A lone phenylalanine, ringed by arginines and lying near a proline-rich loop, marked the binding site on the target, an HxlR-like helix-turn-helix family protein from Francisella. The binder was an 80-residue helical minibinder. All structures and outcomes described here came from computation, and no affinity was measured.

Target sequence: MSDTYKNVTNKHSEESCRPFREILSLVGDKWSIILISLLENKTKRFSELQRDVSEISQRILSLSLRNLERNGLVSRRVESTVPPSVYYSLTPLGETLLVYVKEIINWTRINYKEIKKSQELFDQKR

Starting binder sequence: EMDYEDFFSEVFYRLSDLGDDVFRRFGVESAEDRAEASEELSEAALEAHGGDLEAAFRTALRLVESDPEAFFREYYRRFR

The two are predicted to dock like this:
């Protein structure tokens, strides 16, 4: 219904920005994007994900995975063993997000040196 | 064959499925506090079993499923 111009101001208002802010909270934690990328075409155990990102604490990994599961981006599968084996993989929704996650990662890889140079120049000035 | 990290993850997940009233009795309400409690419970259970992951997991799983208050009372020393 709304045309493009009528909603330009409203699109930048609370209604248009709130869903985006919520998604930023979901994927904007330090590790969520990395975890999504690590599960591309893979199923992994918690311990494997911990080893892939040695800097992440098990508390943060647990919180991140549960949050990703709560939001339908990651699925958790439990095998009936004693003790149970637990596996994580992307859902179809998570796979759609992976496309954009890969673009963010690629952008960072290409531009990281320029970003670091800018930081160094900034930090050298008073 | 179980890593400590997989043991911790499963304890965390099962405790996270408990109702809020058990956690509230021990002062554990936020998601961050529940992750911290899960880690403390897991470490204490493992210590009590001399590093035997399977024995510790068996005990932890039984208590979480049948008597989660006992699990906290026995292994969550911050709020005794």

Each trial made substitutions in the working design, the best binder so far, which was initially the starting sequence.

Trial 1 changed Met2 to Phe, Phe12 to Tyr and Phe57 to Arg. Met2 and Phe57 had rested on the target's Pro83–Pro84 loop, and Phe12 on its Ser62, Leu63 and Arg66. The predicted interaction suffered, and the variant could not be placed reliably. Added polarity at either phenylalanine position may have disturbed packing.

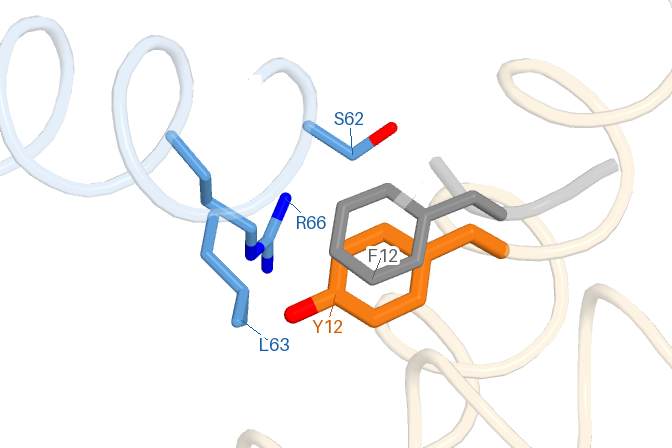
Phe12 to Tyr, with the old side chain gray, the new one orange, and target Ser62, Leu63 and Arg66 blue. Throughout, dashed lines are the polar contacts of just the one model drawn; the text follows the consensus of the predictions, so the two can differ.

Trial 2 changed Glu1 to Asp, Tyr13 to Ala, Ser16 to Asn and Asp17 to Asn. Glu1 had grazed target Arg45, Tyr13 had contacted target Glu69 and Arg76, and Ser16 and Asp17 had met target Arg66. The variant lost predicted affinity, and its position was uncertain. Removing an aromatic ring and the Asp17 salt bridge were plausible causes.

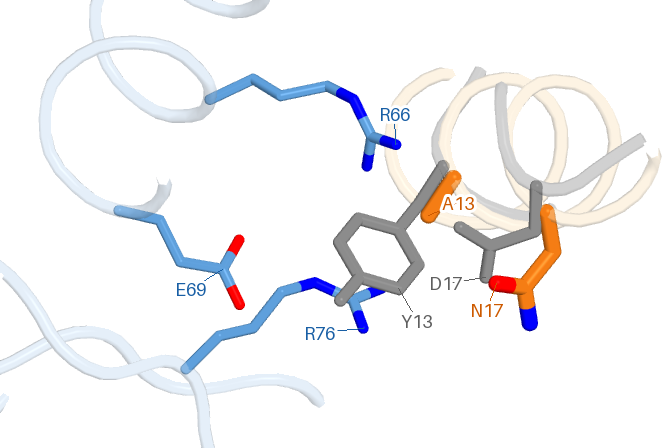
Tyr13 to Ala and Asp17 to Asn, with target Arg66, Glu69 and Arg76.

Trial 3 changed Tyr4 to Asn, Asp6 to Trp, Phe12 to Asn and Tyr13 to Asp, all in the binder's first helix. Their target partners had included Gln58, Arg45, Ser62 and Arg76, respectively. Modelled engagement likely faded. No dependable complex emerged, perhaps because the helix had given up both aromatic surface and a salt bridge.

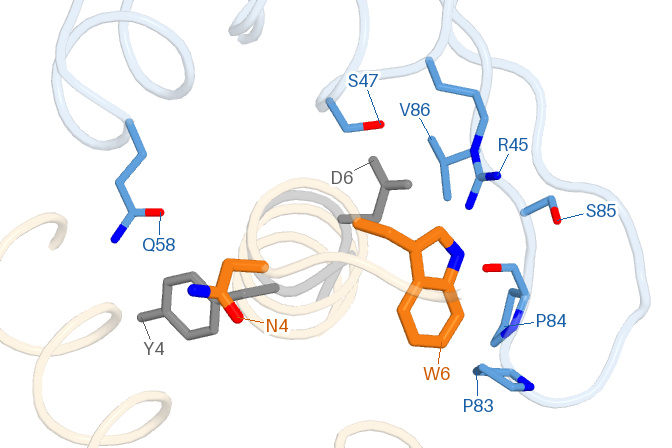
Asp6 to Trp and Tyr4 to Asn, with target Arg45, Ser47 and Gln58.

Trial 4 changed Met2 to Tyr, Ala31 to Pro and Leu61 to Tyr. Met2 had touched target Pro83, Ala31 had brushed target Leu63, and Leu61 had lacked a steady partner. The variant was expected to bind more strongly and became the working design. Tyr2 lay against target Arg45, Pro83 and Pro84 and hydrogen-bonded to Ser85, Tyr61 reached target Pro84, and Pro31 remained peripheral. Aromatic rings stack well on prolines, which may explain the gain.

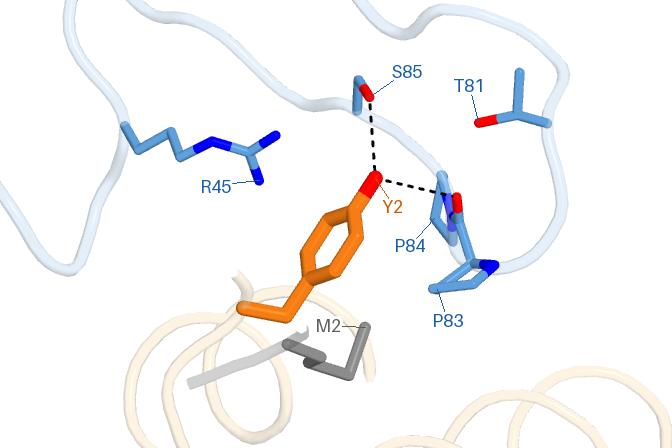
Met2 to Tyr, with target Arg45, Pro83, Pro84 and Ser85.

Trial 5 changed Phe8 to Ser, Phe57 to Asp, Arg58 to Tyr and Arg62 to Tyr. Phe8 had nestled against target Phe46, Gln58 and Ser62, while the others, in the fourth helix, had bordered the target's proline loop. The computed outcome was a large loss, with no trustworthy placement. Small polar groups probably could not replace the two phenyl rings.

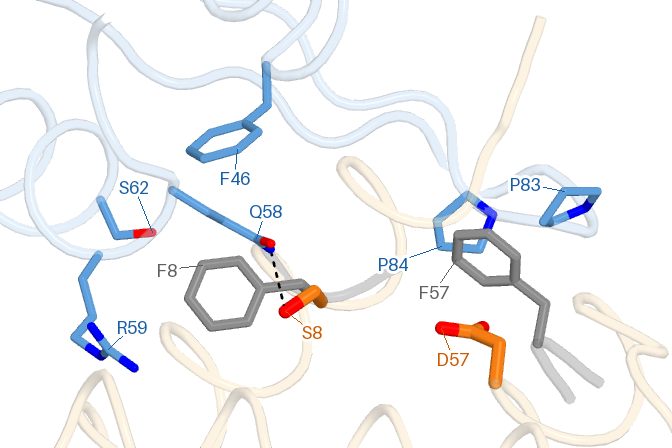
Phe8 to Ser and Phe57 to Asp, with target Phe46, Gln58, Pro83 and Pro84.

Trial 6 changed Ser9 to Tyr, Glu10 to Gln, Asp17 to Ala and Pro31 to Leu. On the target, Ser9 had touched Phe46, the acids had paired with Arg76 and Arg66, and Pro31 had skimmed Leu63. Carrying these substitutions, the binder was predicted to be far weaker. Its orientation was unresolved, but crowding at position 9 and lost charge pairing were possible causes.

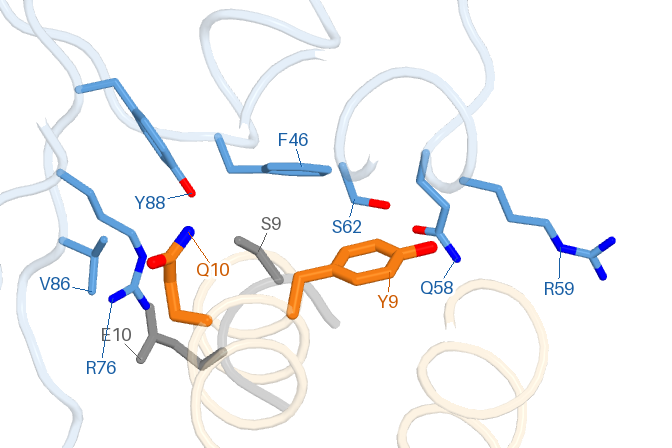
Ser9 to Tyr and Glu10 to Gln, with target Phe46, Arg76 and Val86.

Trial 7 changed Tyr2 to Phe, Glu36 to Ala, Glu39 to Arg and Phe57 to Arg. Both rings had contacted the proline loop, and both third-helix glutamates had met target Arg59, Glu39 through a salt bridge. The predicted interaction suffered greatly, leaving no clear binding mode. Arg39 may have been repelled by target Arg59.

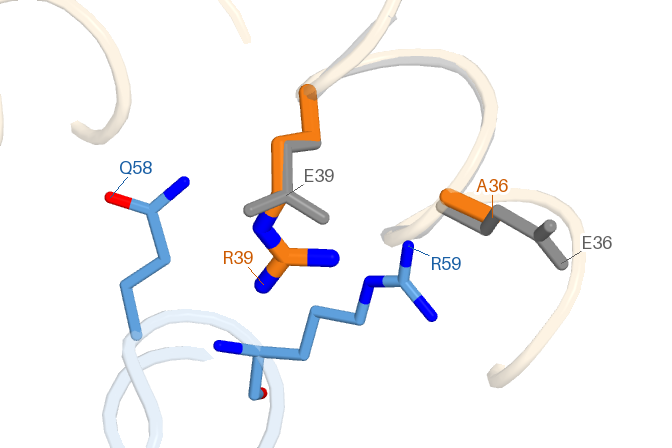
Glu39 to Arg and Glu36 to Ala, with target Gln58 and Arg59.

Trial 8 changed Tyr2 to Met, Tyr13 to Gln and Tyr61 to Trp. Tyr2 and Tyr61 had lain on the proline loop, and Tyr13 had engaged target Arg66, Glu69 and Arg76. The variant lost predicted affinity and lacked a reliable placement. Because Met2 had been accommodated in the starting design, the other two substitutions seemed likelier causes.

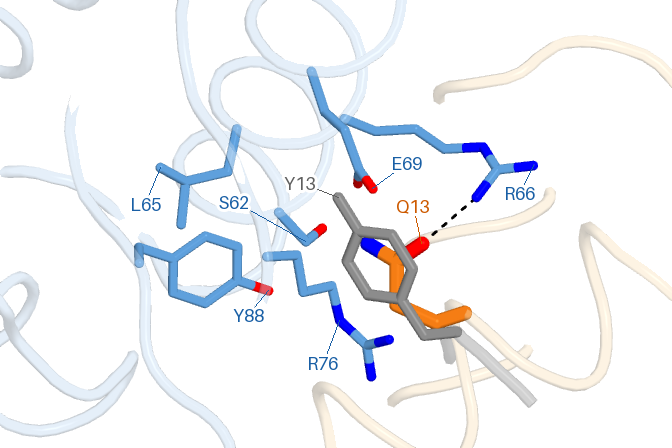
Tyr13 to Gln, with target Arg66, Glu69 and Arg76.

Trial 9 changed Glu10 to Ser, Arg34 to Ala and Phe57 to Trp. Glu10 had contacted target Arg76 and Val86, Phe57 had touched both loop prolines, and Arg34 had no steady partner. Engagement likely weakened in the model. Trp57 additionally reached target Val82, but binder Arg58 left that residue, and neither Ser10 nor Ala34 held a contact. The larger ring apparently did not offset an unengaged position 10.

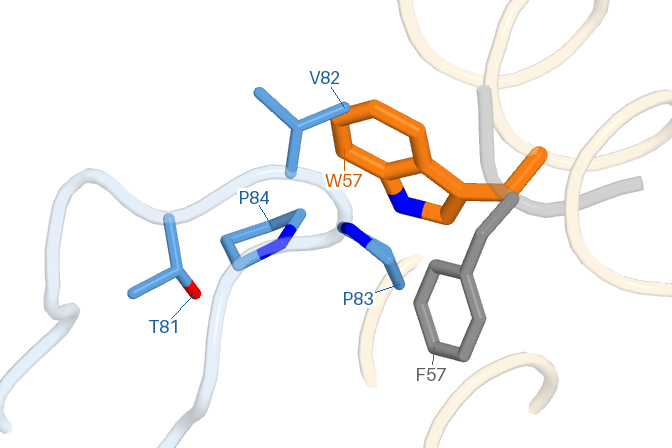
Phe57 to Trp, with target Val82, Pro83 and Pro84.

Trial 10 changed Tyr2 to Phe, Glu39 to Arg, Phe57 to Tyr and Tyr61 to Arg. The three rings had lined the proline loop, and Glu39 had bonded to target Gln58 and Arg59. Much weaker binding was expected than for the working design, and the geometry was uncertain. Charge reversal at position 39 was again suspect, alongside loss of the Tyr2 hydroxyl and the Tyr61 ring.

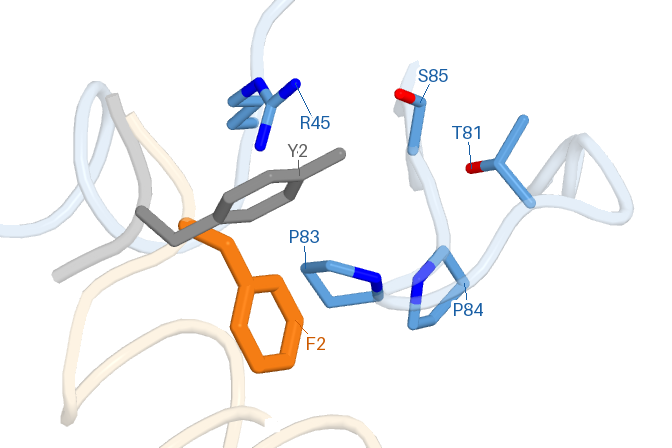
Tyr2 to Phe, with target Arg45, Pro83, Pro84 and Ser85.

Trial 11 changed Asp6 to Glu, Phe8 to Trp and Phe57 to Asp. Asp6 had hydrogen-bonded to target Ser47, Phe8 had adjoined target Phe46, and Phe57 had covered the prolines. Relative to the working design, the computed result was a heavy loss, without a credible complex. Larger side chains may have fitted poorly at positions 6 and 8, and aspartate offered the prolines little nonpolar surface.

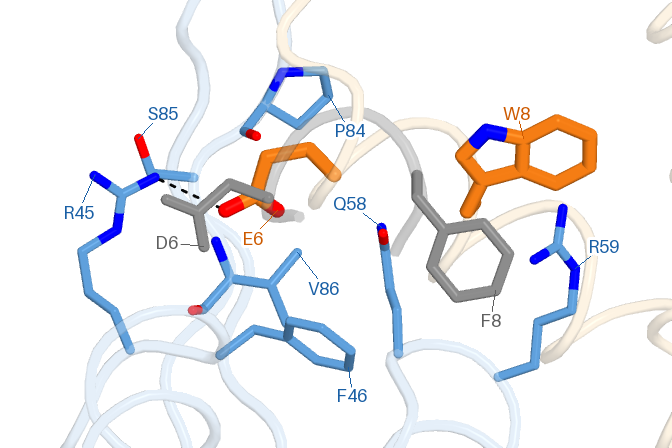
Asp6 to Glu and Phe8 to Trp, with target Arg45, Phe46 and Gln58.

Trial 12 changed Tyr2 to Met, Ser9 to Ala, Glu10 to Leu and Ser16 to Asp. Their target partners had included the proline loop, Phe46, Arg76 and Arg66, respectively. With these substitutions the binder was predicted to be stronger, and all were carried forward. On the target, Met2 retained only Pro83, Ala9 kept Phe46, and Leu10 touched Pro84. Asp16 took over the salt bridge to target Arg66 from binder Asp17. A more hydrophobic helix face and the relocated charge pair may both have helped.

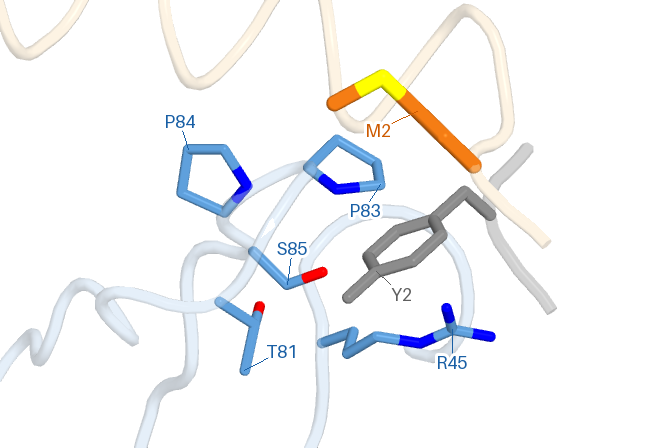
Tyr2 to Met, with target Arg45, Pro83, Pro84 and Ser85.

Trial 13 changed Asp3 to His, Phe8 to Gln and Leu10 to Met. Asp3 had bonded to target Ser47 and Arg51, Phe8 had leaned on target Phe46, and Leu10 on target Pro84. Modelled engagement likely fell sharply, with no settled orientation. Losing the acid or the phenyl ring was a plausible cause, although neither was tested alone.

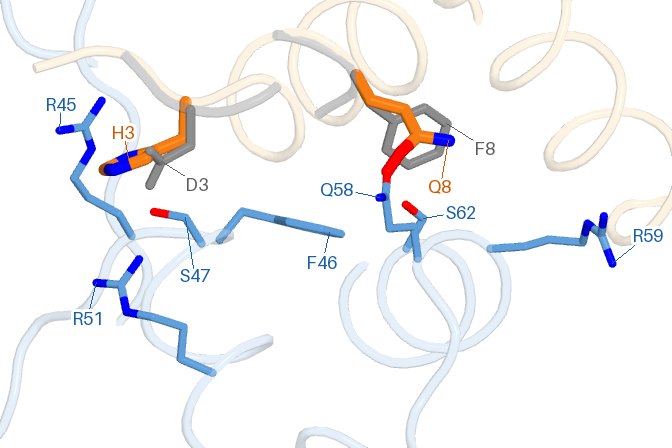
Asp3 to His and Phe8 to Gln, with target Phe46, Ser47, Arg51 and Gln58.

Trial 14 changed Asp6 to Leu, Asp17 to Glu, Glu36 to Trp and Tyr61 to Asp. The acids had formed salt bridges with target Arg45, Arg76 and Arg59, respectively, and Tyr61 had covered target Pro84. The variant was expected to bind far more weakly and could not be positioned with confidence. Leucine could not reproduce the hydrogen bonds from Asp6 to the backbone and side chain of target Ser47, probably one of several costs.

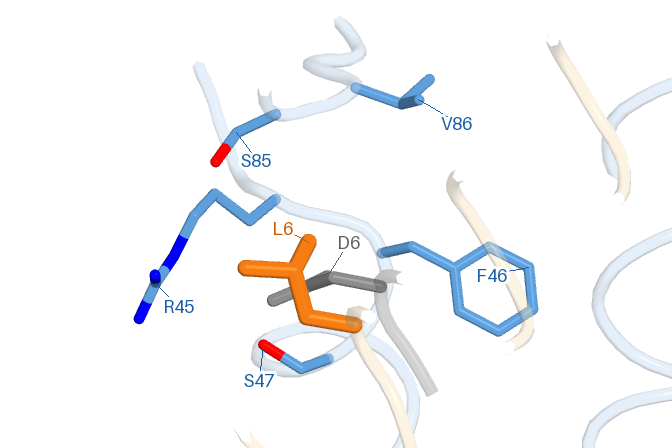
Asp6 to Leu, with target Arg45, Phe46 and Ser47.

Trial 15 changed Leu10 to Glu, Pro31 to Val and Glu39 to Arg. These had contacted target Pro84, Arg66 and the Gln58–Arg59 pair, respectively. The predicted outcome was a large loss, and the arrangement was uncertain. Glu10 had been present in earlier working designs, so repulsion between Arg39 and target Arg59 seemed the stronger explanation.

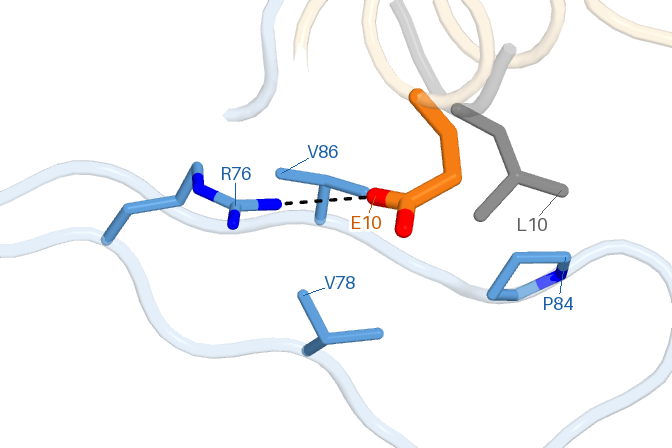
Leu10 to Glu, with target Arg76, Val78, Pro84 and Val86.

Trial 16 changed Glu1 to Tyr, Tyr13 to Lys, Ala35 to Phe and Glu36 to Gln. Glu1 had made a backbone hydrogen bond to target Arg45, Tyr13 had sat among target Phe46, Ser62, Arg66, Arg76 and Tyr88, and the other two had touched target Arg59. So altered, the binder was computed to be far weaker, with no dependable fit. Lysine between arginines and bulk at position 35 were both plausible liabilities.

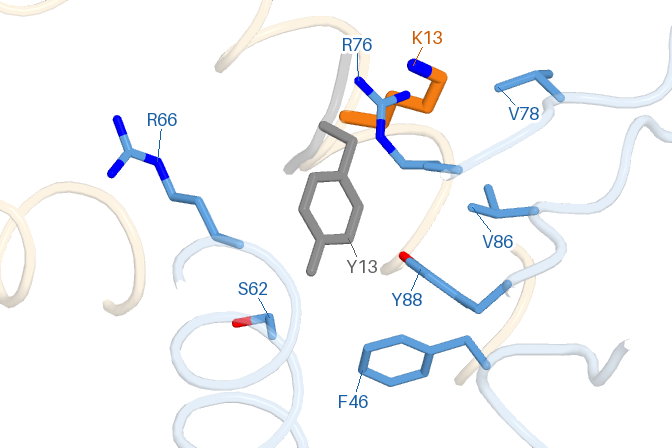
Tyr13 to Lys, with target Phe46, Arg66, Arg76 and Tyr88.

Trial 17 changed Met2 to Tyr, Phe23 to Leu and Arg58 to Glu. Only Met2 had a steady target contact, with Pro83. The predicted interaction benefited, and the variant became the working design. Tyr2 also touched only Pro83, and the other two remained unengaged. Elsewhere, binder Ala9 gained target Val86, while Leu10 and Tyr13 gained target Val78, Tyr13 leaving target Phe46 and Ser62. Contacts at the substituted positions did not explain the improvement.

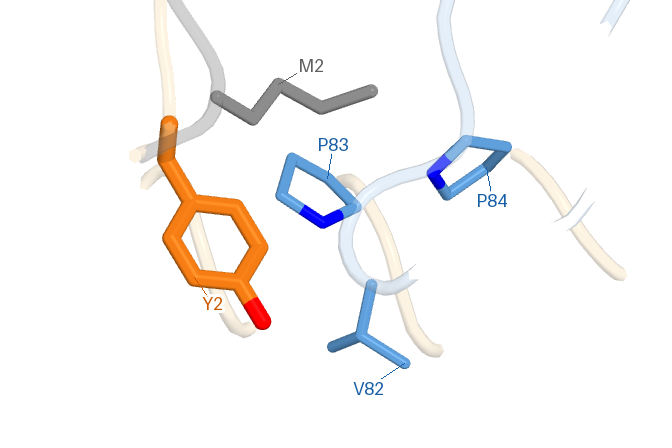
Met2 to Tyr, with target Val82, Pro83 and Pro84.

Trial 18 changed Phe12 to Trp, Pro31 to Trp, Glu39 to Met and Tyr61 to Val. Phe12 and Pro31 had both adjoined target Arg66, Glu39 had paired with target Arg59, and Tyr61 had touched target Pro84. Modelled engagement likely faded greatly, leaving the complex poorly defined. Two tryptophans may have overcrowded the Arg66 region, compounding the loss of a salt bridge.

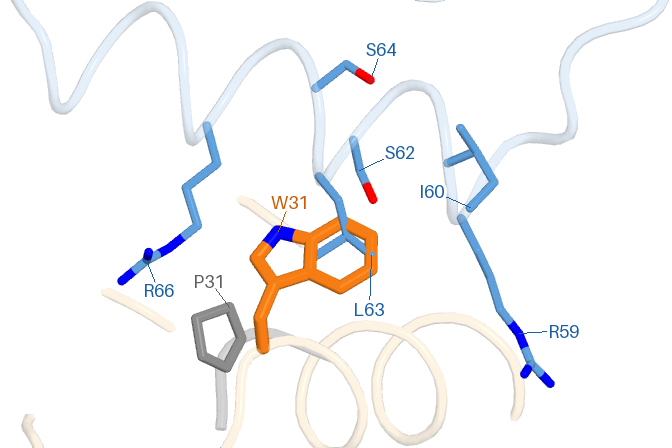
Pro31 to Trp, with target Arg59, Leu63 and Arg66.

Trial 19 changed Glu5 to Asp, Arg34 to Lys, Glu54 to Arg and Phe57 to Tyr. Glu5 had rested on target Phe46 and Ser47, Arg34 had lain near the like-charged target Arg66, Glu54 had no steady partner, and Phe57 had touched target Pro83. Stronger binding was expected, and the substitutions were kept. Asp5 added contact with target Gln50 and a hydrogen bond to target Gln58, which binder Glu39 released. Binder Asp16 also gained packing against target Arg76. Contacts at the other three substituted positions were unchanged, suggesting, without isolating, a contribution from the shorter acid.

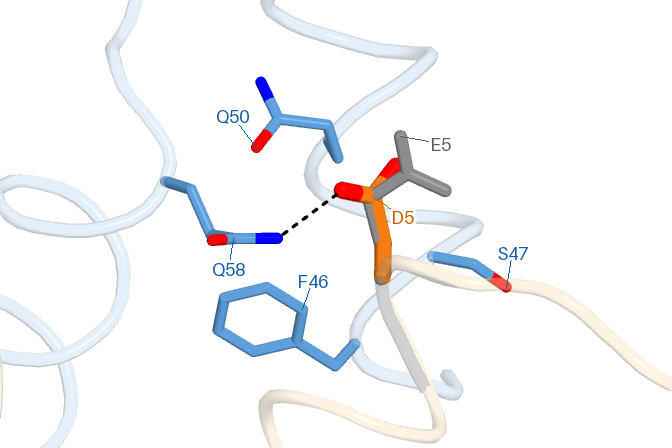
Glu5 to Asp, with target Phe46, Ser47, Gln50 and Gln58.

The trial 19 variant was the best overall, with a confidently modelled interface and far better predicted binding than the starting design.

Final binder sequence: EYDYDDFFALVFYRLDDLGDDVLRRFGVESPEDKAEASEELSEAALEAHGGDLRAAYETAYRLVESDPEAFFREYYRRFR

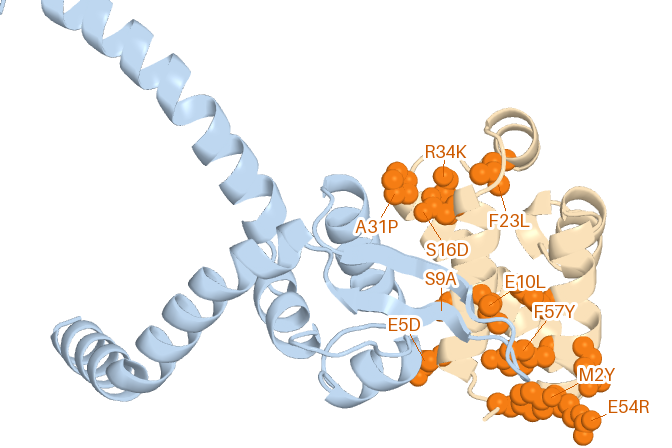
The final complex, with the target pale blue, the binder pale orange, and side chains that differ from the start as orange spheres.

The predictions favored a binder whose first helix presented a hydrophobic face: Phe8 and a small Ala9 against target Phe46, Leu10 against target Val78 and Val86, and aromatic Phe12 and Tyr13 against target Arg66 and Arg76. Around that face they favored acids, with Asp5 at target Gln58, Asp6 at target Arg45 and Ser47, Asp16 between target Arg66 and Arg76, and Glu36 and Glu39 at target Arg59. Tyrosines at binder positions 2, 57 and 61 suited the proline loop, although Met2 and Phe57 were also accommodated.

The predictions disfavored variants that put positive charge at binder positions 13 or 39, charged residues at 57 or 61, or bulky rings at 9, 31 or 35, and those that replaced Asp6, Phe8, Phe12 or Tyr13. Because every trial combined substitutions, these preferences remained inferences from groups of changes.